Client: The target is a thiamine pyrophosphate enzyme N-terminal TPP-binding domain-containing protein from a Thorarchaeota archaeon.

Target sequence: MNTTKFGVPGSLLKDHIGDADIPCTDEGEAMAMACGAWLAGKEPSVYMQNSGLGNCVDIITSLYKPYKIPLPKLLLSLRRKPEHHRFMGSITVKLLRLLEYPQGKVTIIEEK

Starting nanobody: EVQLQESGGGLVQAGGSLRLSCAASGSLSSIIIAGWYRQAPGKQREVVAVIHIRGFKIYVDSVKGRFTISRDNAKNTVYLQMNSLKPEDTAVYYCNVLIDGEDLLREWGKGTLVTVSS

Predicted starting complex, target first:
């Protein structure tokens, strides 16, 4: 029950997460803080819009994967509109698969 | 057996500074990730700052610009420089680390008390 939620402030996801969250400047920082919470024995969660997954590639491939640190639960709002979001929207699930993000740890909320 | 020892706390007036140290015994390997945490009376222990092997330093918003985490792998020591201290920073401060090739430590140290008076 001691989950700590990290995320970018002002996200549409805030309505789904509730009150207990720690805002971060960007999604890479959220992943780094989640690792700190895991180090403390907690089960961290991270929330972001799908475009933020790109800001996490470095920390996932350089910290989590090489040192076998469990990836946090990820609540991801998947956005496909307007047009500048269309491409990332079309590849988000493929990117998660390529990073080998555990499917059981990802919850996707589709945005219209 | 790897043990953590926090030190450097004390009583300080608002606006003052303290430097906390966290020494890890027994290992010559690099620190992969380290964190500083604090627990105020009646509250849960919360993450304050994180540093990892690539040198990225991440802080909770309430301490950004005032606190600096750093490490010295030759001494297996992690530091927290705390400047512009506020009464709200009053807490017991703890550290934890993951050292390359070691299991995650499961027991907290005793911590070091920081009291910031008005």
């Amino acid at each position: 029950m001691n989950t700590t939620k990290f995320g970018v402030p002002g996200s549409l996801l805030k309505d789904h997460i509730g009150d207990a969250d720690i805002p971060c400047t960007d999604e890479g920082e959220a992943m780094a803080m989640a690792c700190g919470a895991w180090l403390a024995g907690k089960e961290p969660s991270v929330y972001m819009q799908n475009s933020g997954l790109g800001n996490c590639v470095d920390i996932i491939t350089s910290l989590y994967k090489p040192y076998k640190i469990p990836l946090p639960k990820l609540l991801l709002s998947l956005r496909r509109k307007p047009e500048h979001h269309r491409f990332m929207g079309s590849i988000t699930v493929k990117l998660l698969r390529l990073l080998e993000y555990p499917q059981g740890k990802v919850t996707i909320i589709e945005e219209k | 057996e790897v043990q953590l020892q926090e030190s450097g706390g004390g009583l300080v007036q608002a606006g003052g500074s303290l430097r906390l140290s966290c020494a890890a015994s027994g290992s010559l390997s690099s620190i992969i990730i380290a964190g500083w945490y604090r627990q105020a009376p009646g509250k849960q222990r919360e993450v304050v700052a994180v540093i990892h092997i690539r040198g990225f330093k991440i802080y909770v918003d309430s301490v950004k610009g005032r606190f600096t985490i750093s490490r010295d792998n030759a001494k297996n020591t992690v530091y927290l420089q705390m400047n512009s201290l506020k009464p709200e920073d009053t807490a017991v401060y703890y550290c934890n680390v993951l050292i390359d090739g070691e299991d995650l430590l499961r027991e907290w140290g005793k911590g070091t008390l920081v009291t910031v008076s008005s």

Consultant: Every structure and effect on binding here comes from computation rather than experiment.

Client: Numbering sequentially along each chain, how do the binder edits I53K, F56R, I58S and D100Y affect recognition of the target?

Consultant: Predicted recognition improves, so this becomes the parent sequence. Binder F56 has no stable partner, whereas R56 forms a salt bridge with target D58. Binder Y100 rests against target Y67, which D100 only grazes. In exchange, K53 largely lets go of that tyrosine, and the smaller S58 keeps target E29 and M33 but loses A32. The added charge pair and aromatic packing plausibly outweigh those losses, though no edit is isolated.

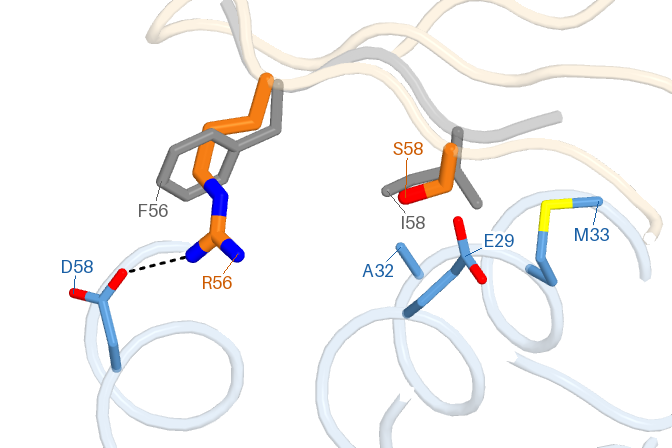
I58S and F56R near target E29, A32, M33 and D58, with old side chains gray, new ones orange and target residues blue. Throughout, dashed lines are the polar contacts of just the one model drawn; some don't hold up in repeat predictions, and the text doesn't count them.

Client: Is a step with I32F, V50P, Y59D and L98T harmful or helpful to the complex?

Consultant: Very harmful, by prediction, and the binder cannot be placed reliably. In the parent sequence, I32 meets target Y67, V50 covers target A32 and M33, and L98 lies against target W38 and I69. Proline may distort the binder's strand and threonine may weaken a greasy contact, but the cause remains uncertain.

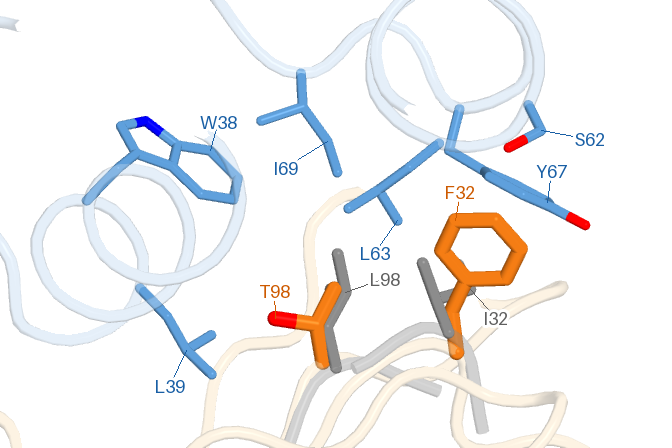
I32F and L98T, overlaid on the parent pose near target W38, L39, Y67 and I69.

Client: Assess whether I31A damages binding.

Consultant: It doesn't; modelled binding is stable, and the parent sequence stays. Neither side chain at this CDR1 position holds a lasting contact with the target, which probably explains why trimming it matters so little.

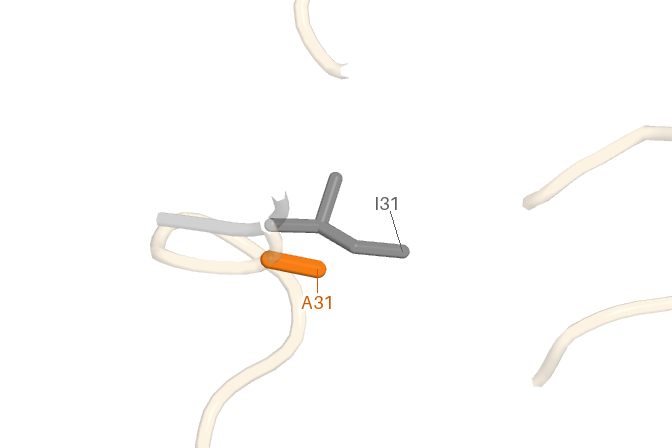
I31A, with no target residue near enough to be drawn.

Client: Could you check whether I33R, H52R, S58A and Y100H give the target a stronger partner?

Consultant: No, a much weaker one is predicted, with no dependable binding arrangement. Binder I33 sits against target C35, and H52 brushes target L63. Two long, charged arginines may be hard to accommodate on that nonpolar surface, although the other edits could contribute.

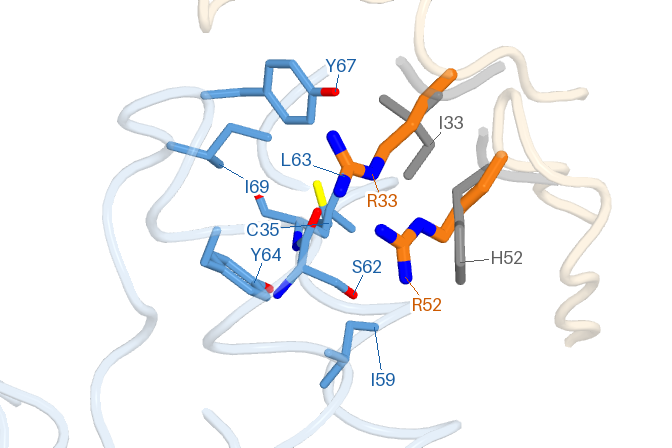
I33R and H52R, overlaid on the parent pose near target C35, I59, S62 and L63.

Client: Would I32Y, G35F, N96V and L98R be worth keeping?

Consultant: No, expected binding declines sharply, and the nanobody's placement becomes uncertain. Binder G35 and N96 lie by target L39, where a phenylalanine may not fit in place of glycine. L98R also brings charge toward the hydrophobic target residues W38 and I69. Either could be disruptive, but this step cannot separate the edits.

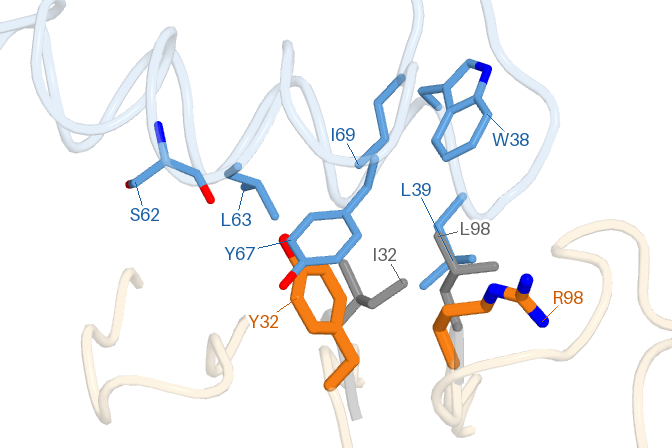
I32Y and L98R, overlaid on the parent pose near target W38, L39, Y67 and I69.

Client: Help me understand the effect of H52T on recognition.

Consultant: Computed recognition improves, and H52T joins the parent sequence. Histidine and threonine at this CDR2 position both merely skim target L63, so the contacts don't explain the gain. A smaller, beta-branched residue might suit the local backbone better.

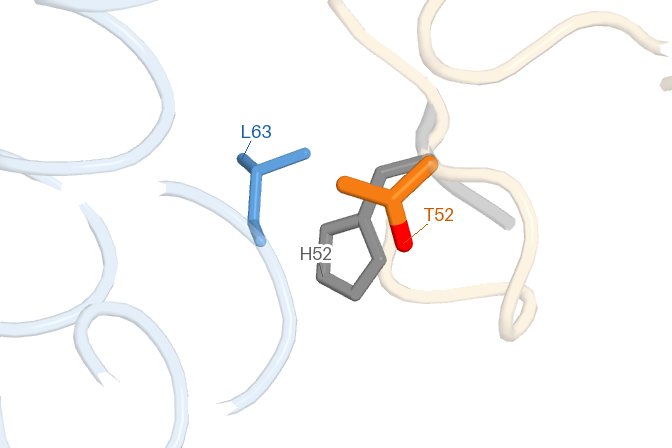
H52T beside target L63.

Client: Are R56L, Y59R, L98D and L104E together harmful or helpful?

Consultant: Markedly harmful in the prediction. Binder R56, which pairs with target D26 in the current parent sequence, loses that salt bridge as leucine. Target E29 loses its backbone hydrogen bond from binder Y59 and its salt bridge with binder K64, though it gains a hydrogen bond from binder S58. In CDR3, D98 trades target W38 and I69 for L39, and E104 leaves W38. Together, the edits seem to remove charge where the target is acidic and add it where the target is greasy.

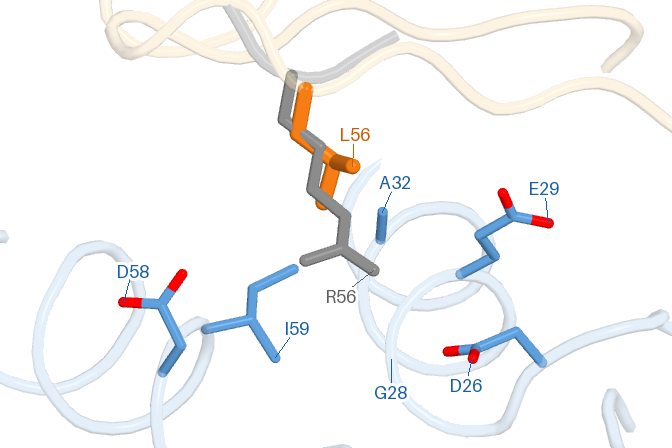
R56L near target D26, G28, E29, A32, D58 and I59.

Client: Does R106L damage binding?

Consultant: It doesn't; predicted binding holds steady, and the edit is not carried forward. Binder R106 only brushes the target, while leucine settles against target L39, and binder Q44 gains a hydrogen bond to target K42. However, binder V50, N96 and L98 lose packing against target M33, L39 and W38 respectively, so the changes may cancel.

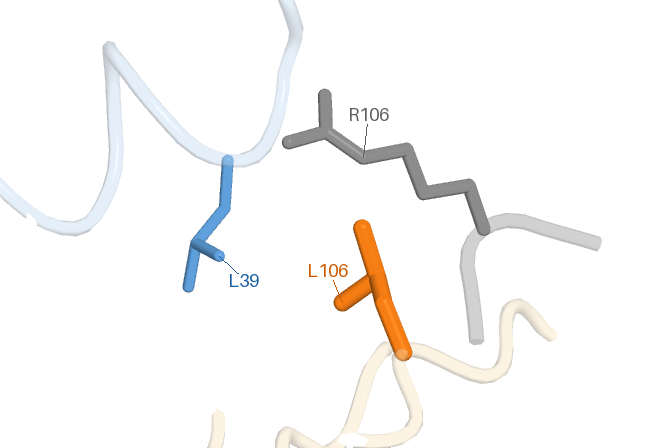
R106L beside target L39, with the earlier binder overlaid on the new pose.

Client: Do I33F and L98F give the target a stronger partner than the parent sequence?

Consultant: Yes, a stronger one is predicted, and both are carried forward. Binder I33 rests only on target C35, whereas F33 also reaches G36, L39 and L63. Binder F98 keeps target W38 and I69 and adds L39. The broad rings probably fill this hydrophobic patch more completely, outweighing a lost backbone hydrogen bond from binder Y59 to target E29. The credit belongs to the pair.

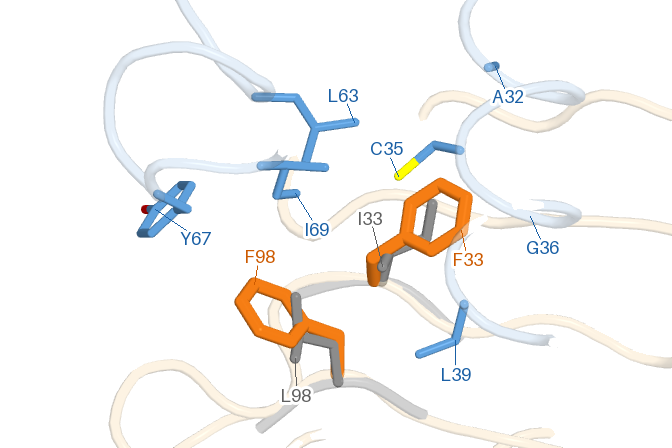
I33F and L98F near target C35, G36, L39, L63 and I69.

Client: If I32V, F33L, S58D and Y100F were adopted, would they be worth keeping?

Consultant: No, modelled binding falls steeply. Binder positions 32 and 100 both lose target Y67, and L33 touches target A32 instead of the patch that F33 covers. The new binder aspartate leaves target E29, perhaps through charge repulsion, and binder R56 loses its salt bridge to target D26. Such widespread changes suggest that the whole binder shifts.

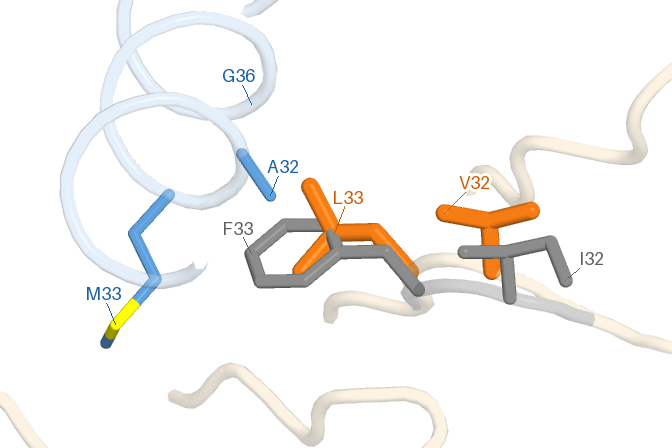
F33L and I32V near target A32, M33 and G36, with the earlier binder overlaid on the new pose.

Client: I wonder what L104I does to recognition.

Consultant: Predicted recognition looks essentially the same, so the parent sequence keeps leucine. Both side chains lean on target W38, and isoleucine also reaches target L39. This CDR3 position appears to accept either hydrophobic shape, and the extra contact brings no clear benefit.

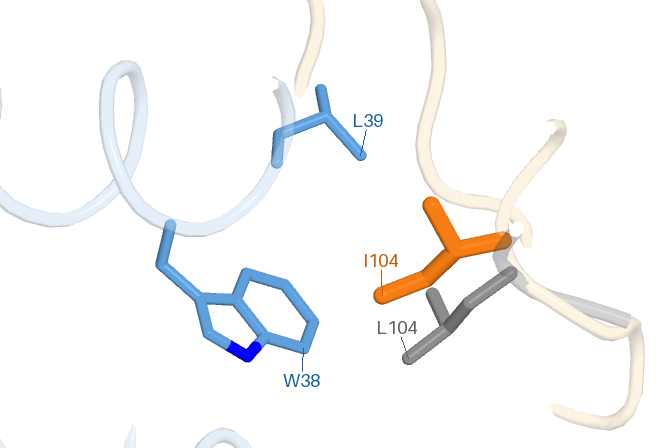
L104I beside target W38 and L39.

Client: Is the step with S30N, F98L, L105T and R106E helpful or harmful?

Consultant: Harmful, as computed. Back at leucine, binder position 98 retains target L39 and I69 but loses W38. Binder L104 also loses target W38, and binder N96 loses target L39, although E106 now touches it. Binder positions 30 and 105 make no lasting contact either way. Thinner packing around the tryptophan is a plausible cause, but F98L is not tested alone.

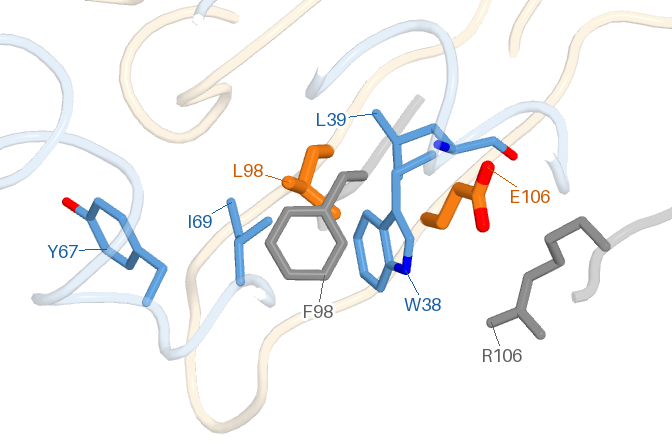
F98L and R106E near target W38, L39, Y67 and I69.

Client: Assess whether F33Y and V97F damage binding.

Consultant: They do; predicted binding suffers greatly. Binder Y33 gains hydrogen bonds to the backbone of target A32 and G36 but loses L39. Binder F97 lacks even valine's light touch on target L39, and its neighbour F98 loses target W38. Burying a hydroxyl may cost more than its hydrogen bonds repay, or the bulky F97 may displace CDR3.

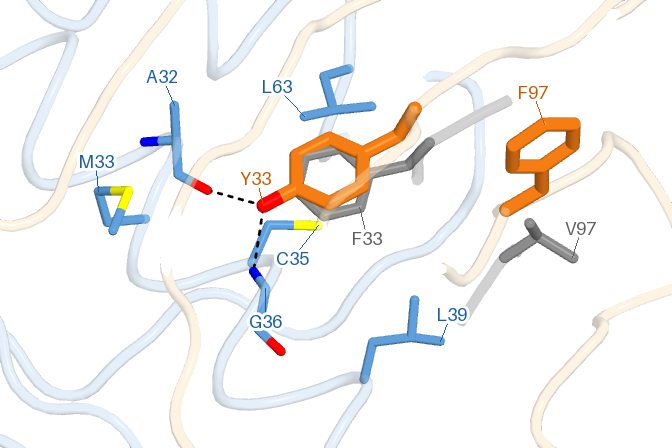
F33Y and V97F near target A32, C35, G36, L39 and L63.

Client: Could you check whether V50N and S58T make a stronger partner?

Consultant: No, a weaker one is expected. Binder V50 sits snugly on target A32 and M33, which the polar asparagine hardly reaches, and binder V47 loses target F6. T58 adds target A32 to the contacts serine makes, so the lost hydrophobic packing seems the likelier explanation.

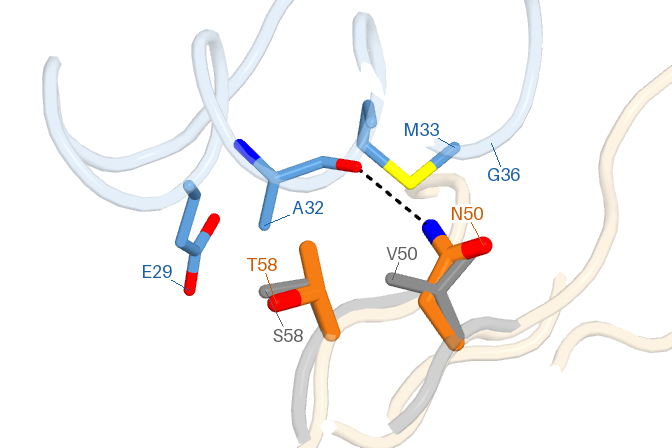
S58T and V50N near target E29, A32, M33 and G36.

Client: Would I32M and Y100V be worth adopting?

Consultant: No, computed binding declines. Both binder positions still touch target Y67, so the contact partners alone don't explain it. Valine offers less surface than an aromatic ring, and methionine is more flexible than isoleucine; either might loosen the fit.

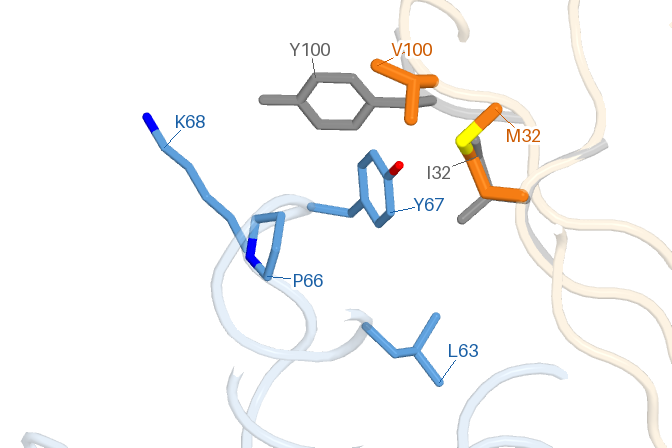
I32M and Y100V near target L63, P66, Y67 and K68.

Client: How do I32G, F33D, V97Q and L104F affect recognition?

Consultant: Predicted recognition suffers severely, and no trustworthy pose emerges. I32G removes the side chain that meets target Y67, while F33D puts a charge where a ring covers target C35, G36, L39 and L63. Both are plausible causes, though the CDR3 edits may share the blame.

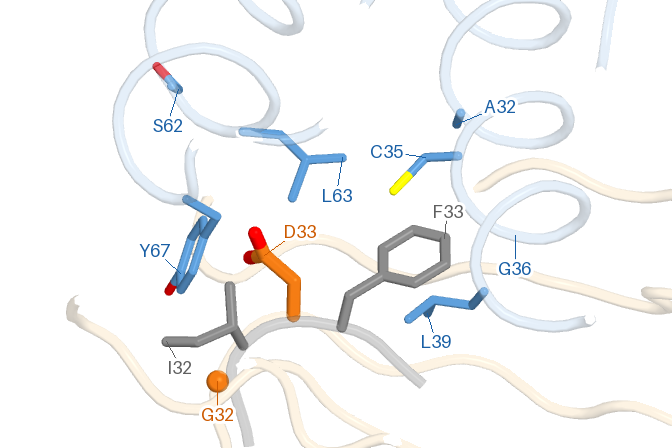
F33D and I32G, overlaid on the parent pose near target C35, G36, L39, L63 and Y67.

Client: Which design comes out best overall?

Consultant: The one carrying I33F, H52T, I53K, F56R, I58S, L98F and D100Y. It is predicted to bind far better than the starting nanobody, with a confidently modelled interface.

Final sequence: EVQLQESGGGLVQAGGSLRLSCAASGSLSSIIFAGWYRQAPGKQREVVAVITKRGRKSYVDSVKGRFTISRDNAKNTVYLQMNSLKPEDTAVYYCNVFIYGEDLLREWGKGTLVTVSS

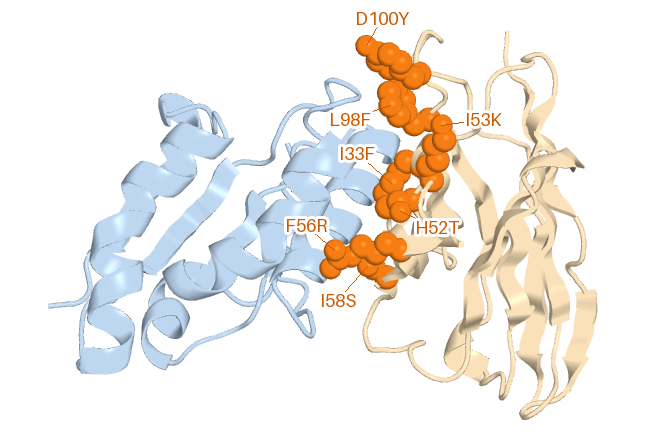
The final complex, with the target pale blue, the binder pale orange and side chains that differ from the start as orange spheres.

Client: What does this target want from a binder?

Consultant: The predictions favor hydrophobic coverage of the target helix bearing A32, M33, C35, G36, W38 and L39. That means phenylalanines at binder positions 33 and 98, valine at 50, and leucine or isoleucine at 104, supported by framework Y37, V47 and W108. Binder I32 and Y100 supply a branched side chain and a ring against target Y67.

Around that core, they favor positive charges facing the target's acids: binder R54 with target D58, R56 with target D26, and K64 with target E29. Threonine is preferred to histidine at binder position 52, for unclear reasons.

They disfavor combinations that put charged or polar groups into the hydrophobic core, shrink the side chains against target Y67, or add bulk at binder positions 35 and 97. Those warnings come from grouped edits, so they apply more firmly to the patterns than to any single residue.